The target is a nucleoside deaminase from Halobacteriales.

Target sequence: MDDEPFIREAIDLAREAADNGNTPFGSLLVVDGEVVQRSRNTTVTESDITAHPELKLARWAARELDTEEREACTMYTSTEPCEMCATAIHYAGLGRVVFSVSTTALSERHGTPPGYTCRELIEAKGGSTAVEGPILEAEGLAVHDDSS

Starting minibinder: MDPARRARIADRARAFLAPYLFDDDDDDDDDEDDLAFNLAVYNALVQAFVDRYDDYDIDSDEEIDRYLYDYLDNHA

A model of the two together, with the target as the first chain:
């Protein structure tokens, strides 16, 4: 399975979020090589600062997929999940997360203190979710550039 | 940061998040699973927020709310 096309789709979803006036974050779930659900940041349009695509997808997976499907599920996301979203991914029991832009890159861009990485959080919780990235990070970072 | 200050910041962060992560509407069949999910997510976010800003001089409820909002706005 080639991760890059799915990461590019997550980046396109992030661009769509920005076009709608939200912050530029997008994610999707894949099972057996097929996209089963897509999501975009909607924090502005829904007036809900927690409306991150990873959280919405992890919640959807916990409701709609059985345990075996969740273990076989890969989340592709434009940006490394924050502590909230990484916890949701762990609780849902998703088998794999692949991200484009690292939380380190975003912390440097915004001048915010470093936090826990997605891998660190899942490992600390005793989880087995595989975390992979950054992938195509330059492409992922481009959606955060308002001047282009 | 001293333990009393950490507890105060955590308490305010919980109050900020409660409208988003706790739904008073209980008409859904999945209420117990949703609550457990939301509590796990809520507690992790509060703990991470307090740890991330441990060295910051945050005194007022308004400052706590602003830092938490900016955290959630700027990260995935």
């Amino acid at each position: 399975m080639d991760d890059e096309p799915f990461i590019r789709e997550a980046i396109d979803l992030a661009r769509e979020a920005a076009d709608n006036g939200n912050t530029p974050f997008g994610s999707l779930l894949v099972v057996d090589g097929e996209v089963v659900q897509r999501s975009r940041n909607t924090t502005v349009t829904e007036s809900d600062i927690t409306a991150h695509p990873e959280l919405k997808l992890a919640r959807w997976a916990a409701r709609e997929l059985d345990t075996e499907e969740r273990e076989a599920c890969t989340m592709y996301t434009s940006t490394e999940p924050c502590e909230m979203c990484a916890t949701a991914i762990h609780y849902a029991g998703l088998g794999r997360v692949v991200f484009s832009v690292s939380t380190t890159a975003l912390s440097e861009r915004h001048g915010t203190p470093p936090g826990y990485t997605c891998r660190e959080l899942i490992e600390a919780k005793g989880g087995s979710t595989a975390v992979e990235g950054p992938i195509l990070e330059a492409e992922g970072l481009a959606v955060h550039d308002d001047s282009s | 940061m001293d333990p009393a200050r950490r507890a105060r910041i955590a308490d305010r962060a919980r109050a900020f998040l409660a409208p988003y992560l706790f739904d008073d509407d209980d008409d859904d069949d999945d209420d117990e699973d949703d609550l457990a999910f939301n509590l796990a997510v809520y507690n992790a976010l509060v703990q991470a927020f307090v740890d991330r800003y441990d060295d910051y001089d945050i005194d007022s409820d308004e400052e706590i709310d602003r830092y938490l909002y900016d955290y959630l706005d700027n990260h995935a």

All structures and changes in binding described here are computed predictions, not measurements.

## Variant 1

p.Phe37Lys/p.Leu72Tyr/p.Asp73Val is expected to weaken binding greatly relative to the starting design, our first baseline. In the binder's second helix, Phe37 lies against the target's Leu55, Ala58, Arg59, Ala62, Ala88 and Tyr91. Lysine keeps only Tyr91, plausibly because a flexible, charged chain covers this mostly nonpolar patch poorly. In the third helix, Tyr72 trades packing on the target's Met84 for a hydrogen bond to Glu83, and Val73 trades Ile49 for a backbone hydrogen bond to Thr23.

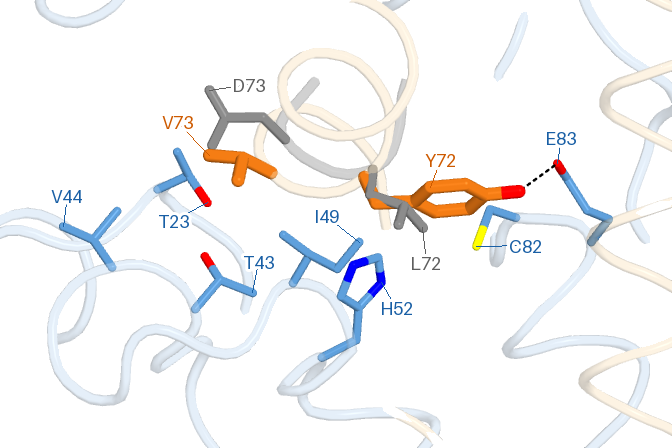
p.Leu72Tyr and p.Asp73Val near target Thr23, Ile49, His52 and Glu83, with old side chains gray, new ones orange and target residues blue. Here and below, any dashes link polar atoms that lie close in one sampled model; a bond that most other predictions lack is treated as absent in the text.

## Variant 2

p.Ala40Ser/p.Leu72Phe sharply weakens predicted binding to the target. Ser40, in the second helix, touches the target's Tyr91 as alanine does. Phe72 keeps the target's Ile49 and Met84 and adds Thr50, but loses the backbone hydrogen bond to His52. The ring may displace the main chain, although the serine could share the blame.

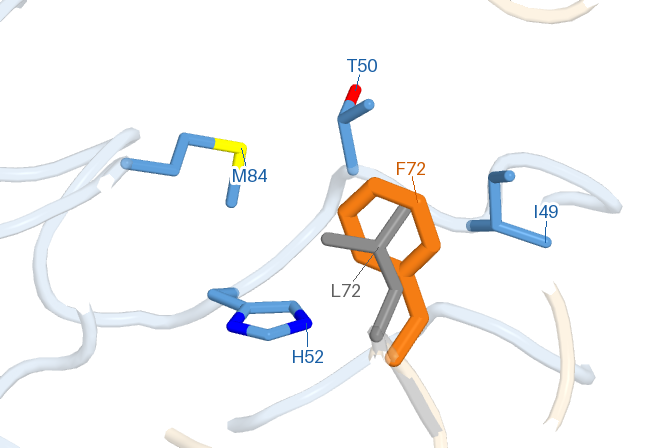
p.Leu72Phe with target Ile49, Thr50, His52 and Met84.

## Variant 3

The modelled effect of p.Asp73Phe/p.Ala76His is reduced target engagement. Ala76, the binder's last residue, packs on the target's Phe25 and Thr79 and forms a main-chain hydrogen bond with Cys82. Histidine gives these up for other contacts, including hydrogen bonds to the target's Asn41, Glu54 and Glu80. Phe73 keeps the target's Ile49 and adds Thr23. New hydrogen bonds, it appears, need not repay the loss of a close fit.

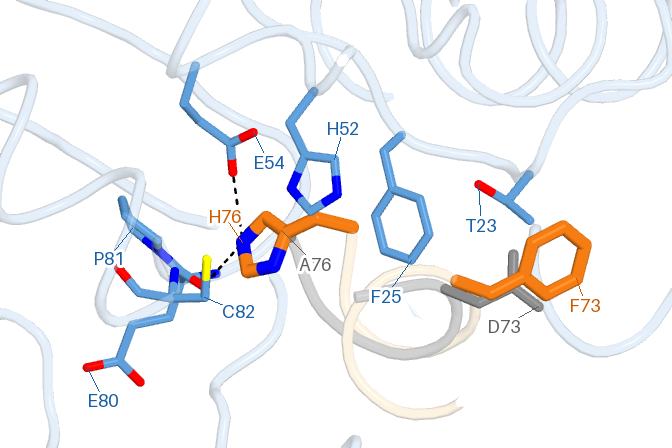
p.Ala76His and p.Asp73Phe with target Thr23, Phe25, His52, Glu54 and Cys82.

## Variant 4

The predicted affinity of the p.Phe16Leu/p.Tyr69Thr variant is about the same as the baseline's. Both original rings, from the first and third helices, rest on the target's Ile49. Leu16 preserves that contact, while Thr69 only grazes it. Several binder residues surround this isoleucine, which may make any one ring dispensable. The baseline stays.

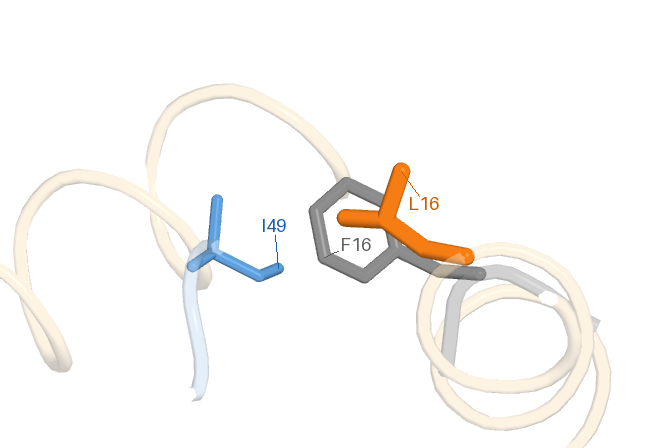
p.Phe16Leu beside target Ile49.

## Variant 5

Comparing p.Phe16Leu/p.Ala36Met/p.Ala44Lys with the baseline, the predicted advantage goes to the baseline. This time Leu16 slips off the target's Ile49. In the second helix, Met36 loses alanine's faint contact with the target's Tyr91, and Lys44 still packs on Thr87. Since variant 4 tolerates Leu16, suspicion falls on the two longer side chains, but the contacts do not settle it.

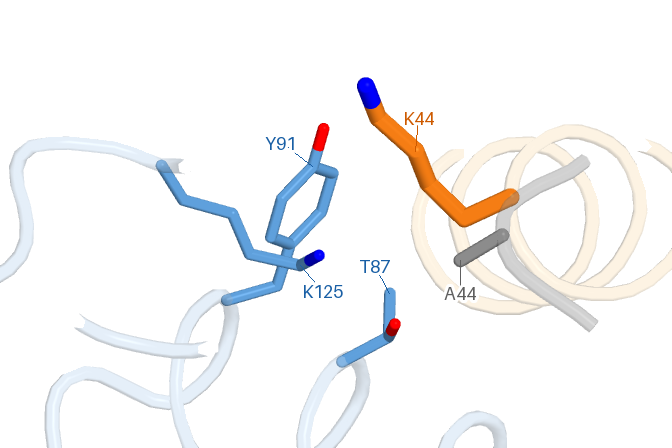
p.Ala44Lys with target Thr87, Tyr91 and Lys125.

## Variant 6

Computed binding by the p.Tyr69Leu/p.Leu72Ile/p.Ala76Gln variant trails far behind the baseline's. Leu69 still meets the target's Ile49. Ile72, branched next to the backbone, keeps Met84 but loses Ile49 and the hydrogen bond to His52 on the target. Of alanine's target partners, Gln76 retains only Phe25. Contacts from the second helix to the target's Pro113 and Tyr116 also go, suggesting that the binder shifts.

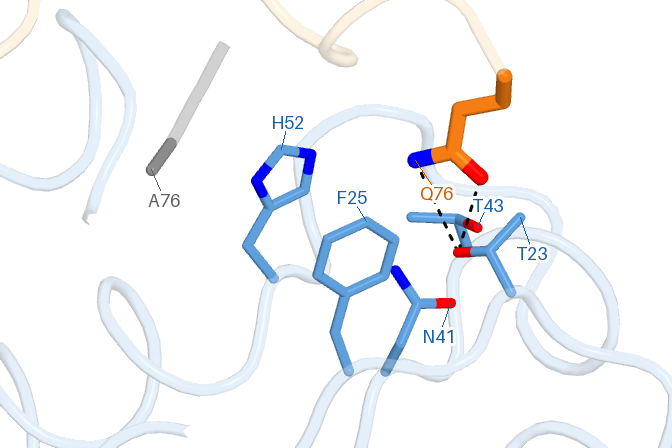
p.Ala76Gln with target Thr23, Phe25, Asn41 and His52, the old binder overlaid on the new pose.

## Variant 7

p.Ala36Leu/p.Ala76Ser is expected to improve binding. Ser76 keeps alanine's packing on the target's Phe25 and Thr79, and replaces the bond to Cys82 with hydrogen bonds to Glu54 and, through its backbone, His52. Serine seems small enough to add polarity without losing the fit. Leu36 turns a faint contact with the target's Tyr91 into packing. Both edits enter the baseline, and either could contribute.

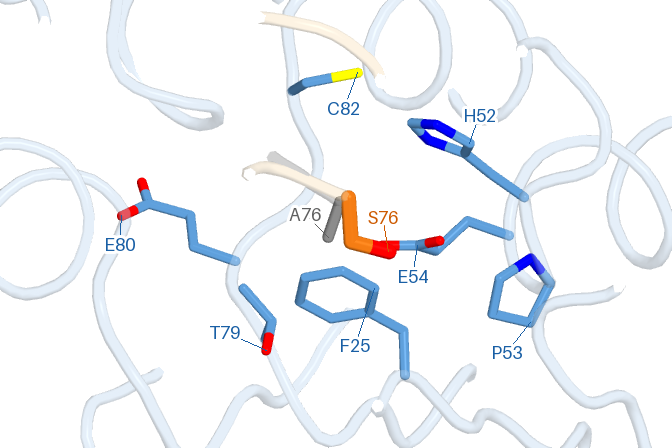
p.Ala76Ser with target Phe25, His52, Glu54, Thr79 and Cys82.

## Variant 8

p.Tyr56Ala/p.Leu72Tyr greatly weakens modelled binding. Alanine at loop position 56 loses tyrosine's contact with the target's Pro113. Tyr72 keeps its backbone bond to the target's His52 but leaves Ile49, packing on His52, Cys82 and Met84. That bond alone is evidently not enough, and leucine's shape probably matters too. Neither edit is kept.

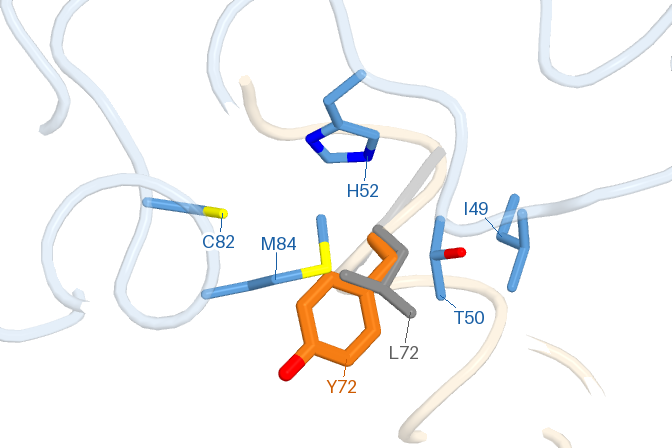
p.Leu72Tyr with target Ile49, His52, Cys82 and Met84.

## Variant 9

With p.Tyr20Phe/p.Asp34Glu/p.Asp73Leu, predicted target engagement improves. Phe20, in the first helix, keeps tyrosine's packing on the target's Asp48, Ile49 and Thr50, so the hydroxyl looks unnecessary. Glu34, in the second helix, gives up aspartate's salt bridge to the target's Arg63. Leu73 puts a nonpolar group in place of a charge against the target's Ile49, and adds packing and a backbone hydrogen bond to Thr23. This could explain the gain, though valine and phenylalanine here do not rescue variants 1 and 3. All three edits join the baseline.

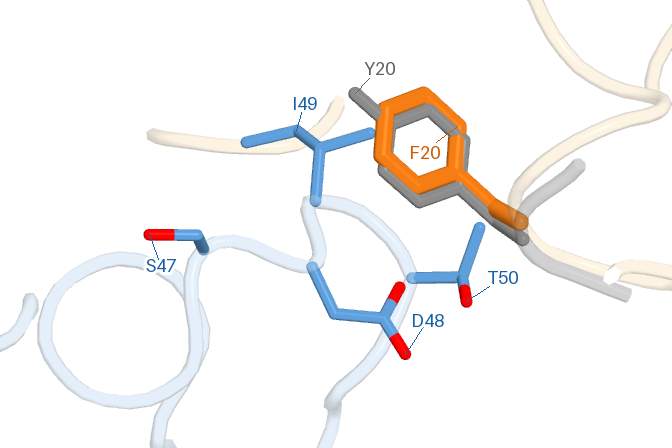
p.Tyr20Phe with target Ser47, Asp48, Ile49 and Thr50.

## Variant 10

The p.His75Tyr/p.Ser76Trp variant's computed affinity is much lower than the baseline's. In the binder's tail, Tyr75 packs on the target's Leu106, His110 and Thr112, but lacks histidine's hydrogen bond to Thr112 and contact with Ser107. Trp76 forfeits all of serine's contacts and touches only the target's Cys82. The indole is probably too bulky for this site.

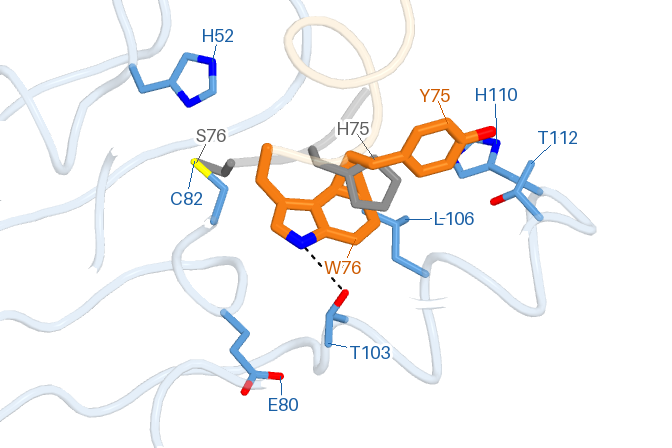
p.Ser76Trp and p.His75Tyr with target His52, Cys82, Leu106, His110 and Thr112.

## Variant 11

p.Leu36Ala/p.Ala44Gly/p.Leu45Met against the baseline is roughly a predicted tie, and is not adopted. Leu36 by now only brushes the target's Tyr91, as does Ala36, which hints that Ser76 matters more in variant 7. Gly44 loosens contact with the target's Thr87. Met45, next along the second helix, keeps leucine's contact with the target's Met84 and also reaches Glu83, perhaps compensating.

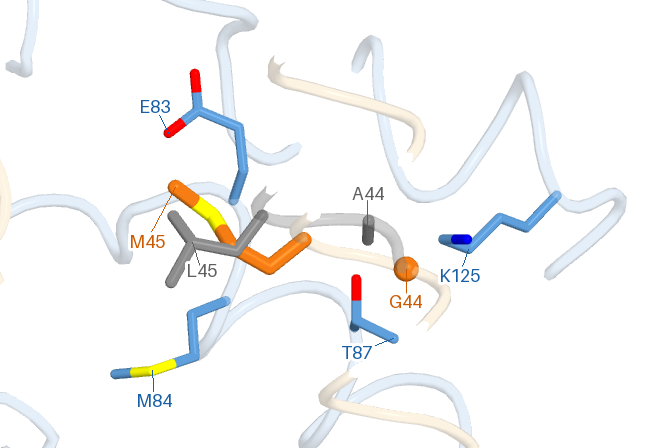
p.Leu45Met and p.Ala44Gly with target Glu83, Met84, Thr87 and Lys125.

## Variant 12

Predicted binding by the p.Tyr69Trp/p.Leu73Met variant resembles that of the baseline, which stays. Both new side chains cover the target's Ile49, as the old ones do. Met73 retains the backbone bond to the target's Thr23 but no longer packs on it. This side of the isoleucine seems to accept nonpolar groups of different shapes.

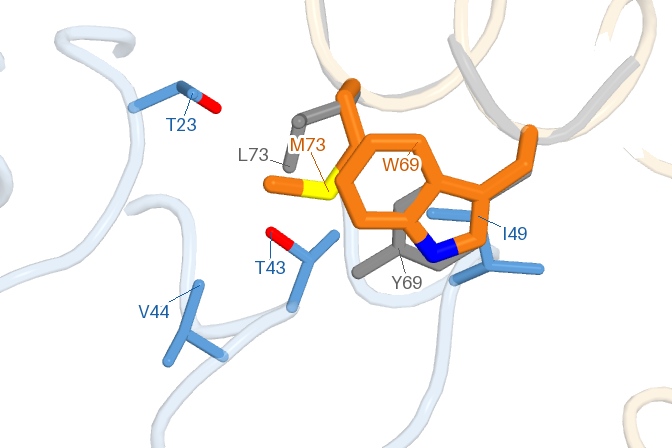
p.Leu73Met and p.Tyr69Trp with target Thr23, Thr43, Val44 and Ile49.

## Variant 13

p.Ala44Gly/p.Asp70Arg/p.Asn74Leu is expected to leave binding much as it is, so the baseline holds. Gly44 again loosens contact with the target's Thr87. In the third helix, Arg70 hydrogen-bonds to the backbone of the target's His110, where aspartate has no steady partner, and Leu74 packs on His110 as asparagine does. Losses elsewhere, including the salt bridge from binder Arg52 to target Glu83, may offset the new bond.

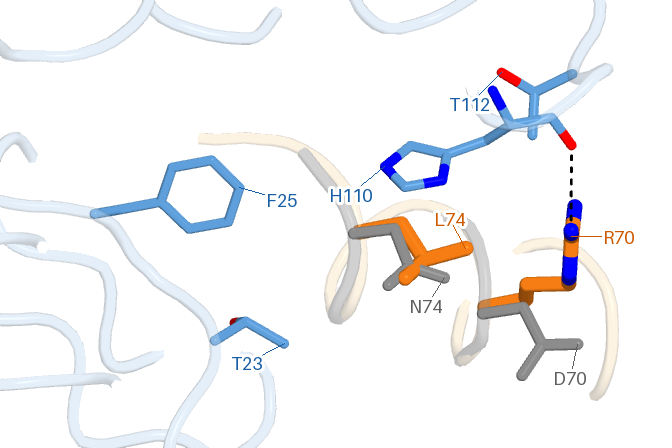
p.Asn74Leu and p.Asp70Arg with target Thr23, Phe25, His110 and Thr112.

## Variant 14

p.Asn38Val/p.Leu72Met/p.Ser76Leu severely weakens predicted binding. Val38, in the second helix, cannot make asparagine's hydrogen bond to the target's Arg59. Met72 keeps the target's Ile49 and His52 and adds Thr50 and Met84. Leu76 loses both of serine's hydrogen bonds and its packing partners, resting on the target's His52 and Cys82 instead. As with every larger residue tried at 76, a poor fit is a likely cause.

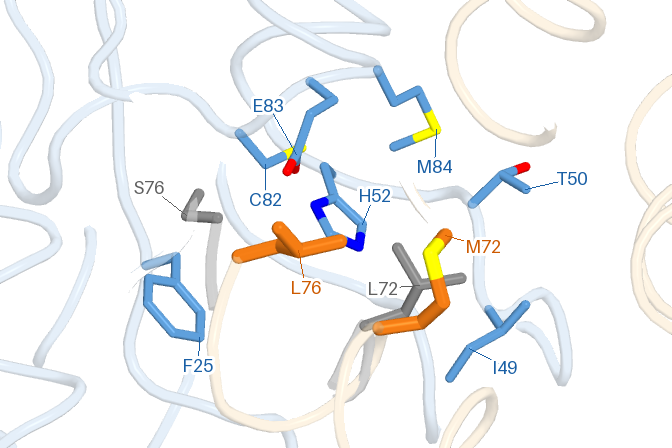
p.Ser76Leu and p.Leu72Met with target Phe25, Ile49, His52, Cys82 and Met84.

## Variant 15

Under p.Leu36Ala/p.Asn38Ala/p.Arg52Ile, modelled target engagement is comparable to the baseline's, and the edits are dropped. Ala36 packs on the target's Tyr91, and Ala38 loses the bond to Arg59. Ile52, in the second helix, gives up arginine's salt bridge to the target's Glu83 but keeps Pro113 and adds Gly115. Neither polar link looks essential, perhaps because water competes for both.

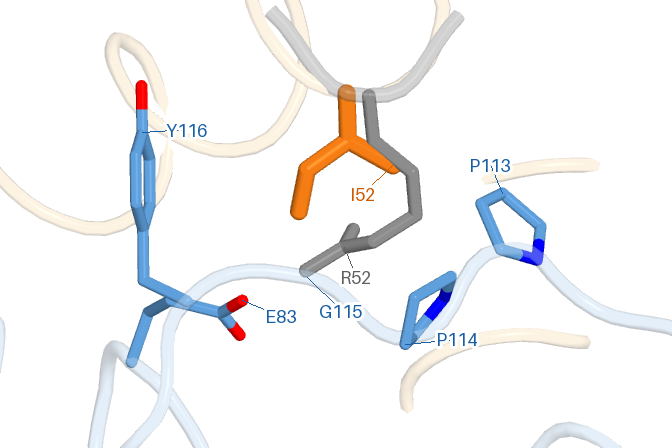
p.Arg52Ile with target Glu83, Pro113, Gly115 and Tyr116.

## Variant 16

The p.Phe37Tyr/p.Tyr56Asp/p.Asn74Trp variant has a lower predicted affinity than the baseline. Tyr37 hydrogen-bonds to the backbone of the target's Ala88 but loses Leu55 and Ala58, suggesting that the hydroxyl pulls the ring off its nonpolar seat. Asp56 loses the target's Pro113, as alanine does in variant 8. Trp74 extends beyond the target's His110 to Thr23 and Ser147, apparently without making up the deficit.

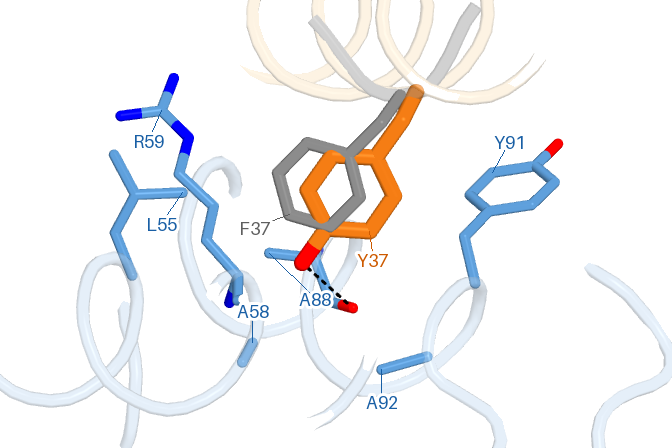
p.Phe37Tyr with target Leu55, Ala58, Arg59, Ala88 and Tyr91.

## Variant 17

Between p.Phe16Gln/p.Leu72Arg and the baseline, the prediction favors the baseline by a wide margin. Polar Gln16 hardly reaches the target's Ile49, on which phenylalanine packs. Arg72 keeps leucine's contacts with the target's Ile49 and His52, so contacts alone explain little here. Placing a charge in these largely nonpolar surroundings may be costly.

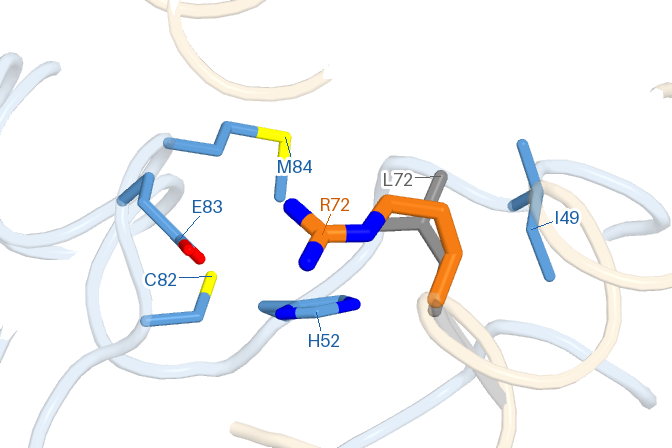
p.Leu72Arg with target Ile49, His52, Cys82, Glu83 and Met84.

## Variant 18

Computed binding by the p.Asn38Asp/p.Leu39Phe/p.Ala48Gln variant falls short of the baseline's. All three edits lie in the second helix. Asp38 turns the hydrogen bond to the target's Arg59 into a salt bridge, and position 39 makes no steady contact before or after. Gln48 keeps alanine's contacts with the target's Glu83 and Tyr116 and adds Leu121. Its bulk may nudge the helix, since binder Phe37 loses target Leu55 and binder Asp51 loses its hydrogen bond to target Tyr116.

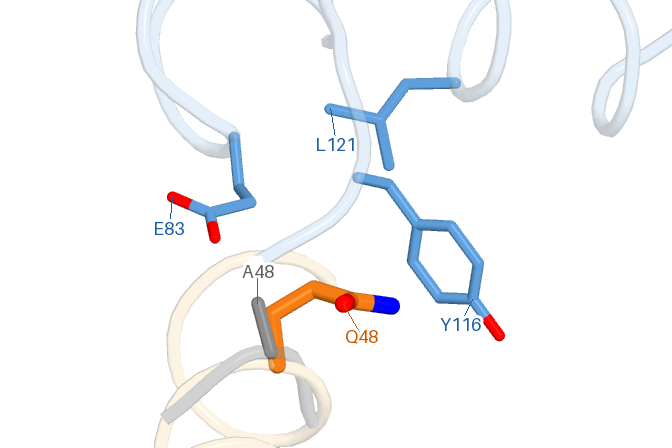
p.Ala48Gln with target Glu83, Tyr116 and Leu121.

## What the predictions favor

The best design is variant 9, which carries p.Tyr20Phe/p.Asp34Glu/p.Ala36Leu/p.Asp73Leu/p.Ala76Ser. It is predicted to bind far better than the starting design, with a confidently modelled interface.

Final sequence: MDPARRARIADRARAFLAPFLFDDDDDDDDDEDELLFNLAVYNALVQAFVDRYDDYDIDSDEEIDRYLYDYLLNHS

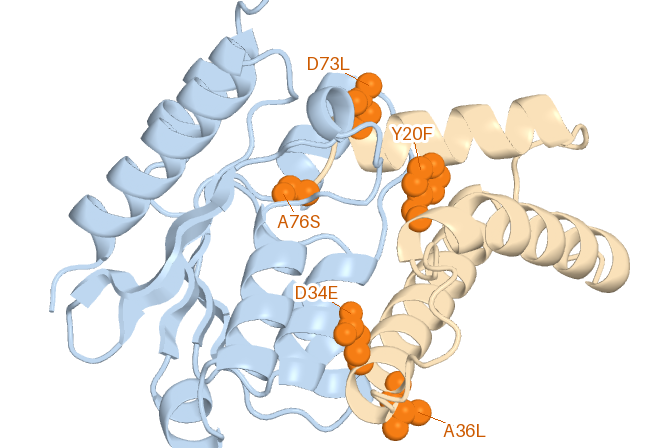
The final complex, with the target pale blue, the binder pale orange and side chains that differ from the start as orange spheres.

Because edits always come in groups, each preference is an inference. The predictions favor a small residue at binder position 76, best of all serine, fitting against the target's Phe25 and Thr79 and bonding to His52 and Glu54. They favor leucine at 72, since every variant replacing it fares far worse, and a plain phenyl ring at 37 on the target patch formed by Leu55, Ala58, Ala88 and Tyr91.

The target's Ile49 is best surrounded by nonpolar side chains from binder positions 16, 20 and 73, with leucine or methionine at 73 and considerable freedom at 69. Binder Tyr56 on target Pro113 and binder His75 by target Thr112 look worth keeping, as do compact residues at 44 and 48. The polar links from binder positions 34, 38 and 52 appear expendable.

The predictions argue against bulk at the binder's last residue, charge or added polarity at 37, and giving up close nonpolar packing to gain a hydrogen bond.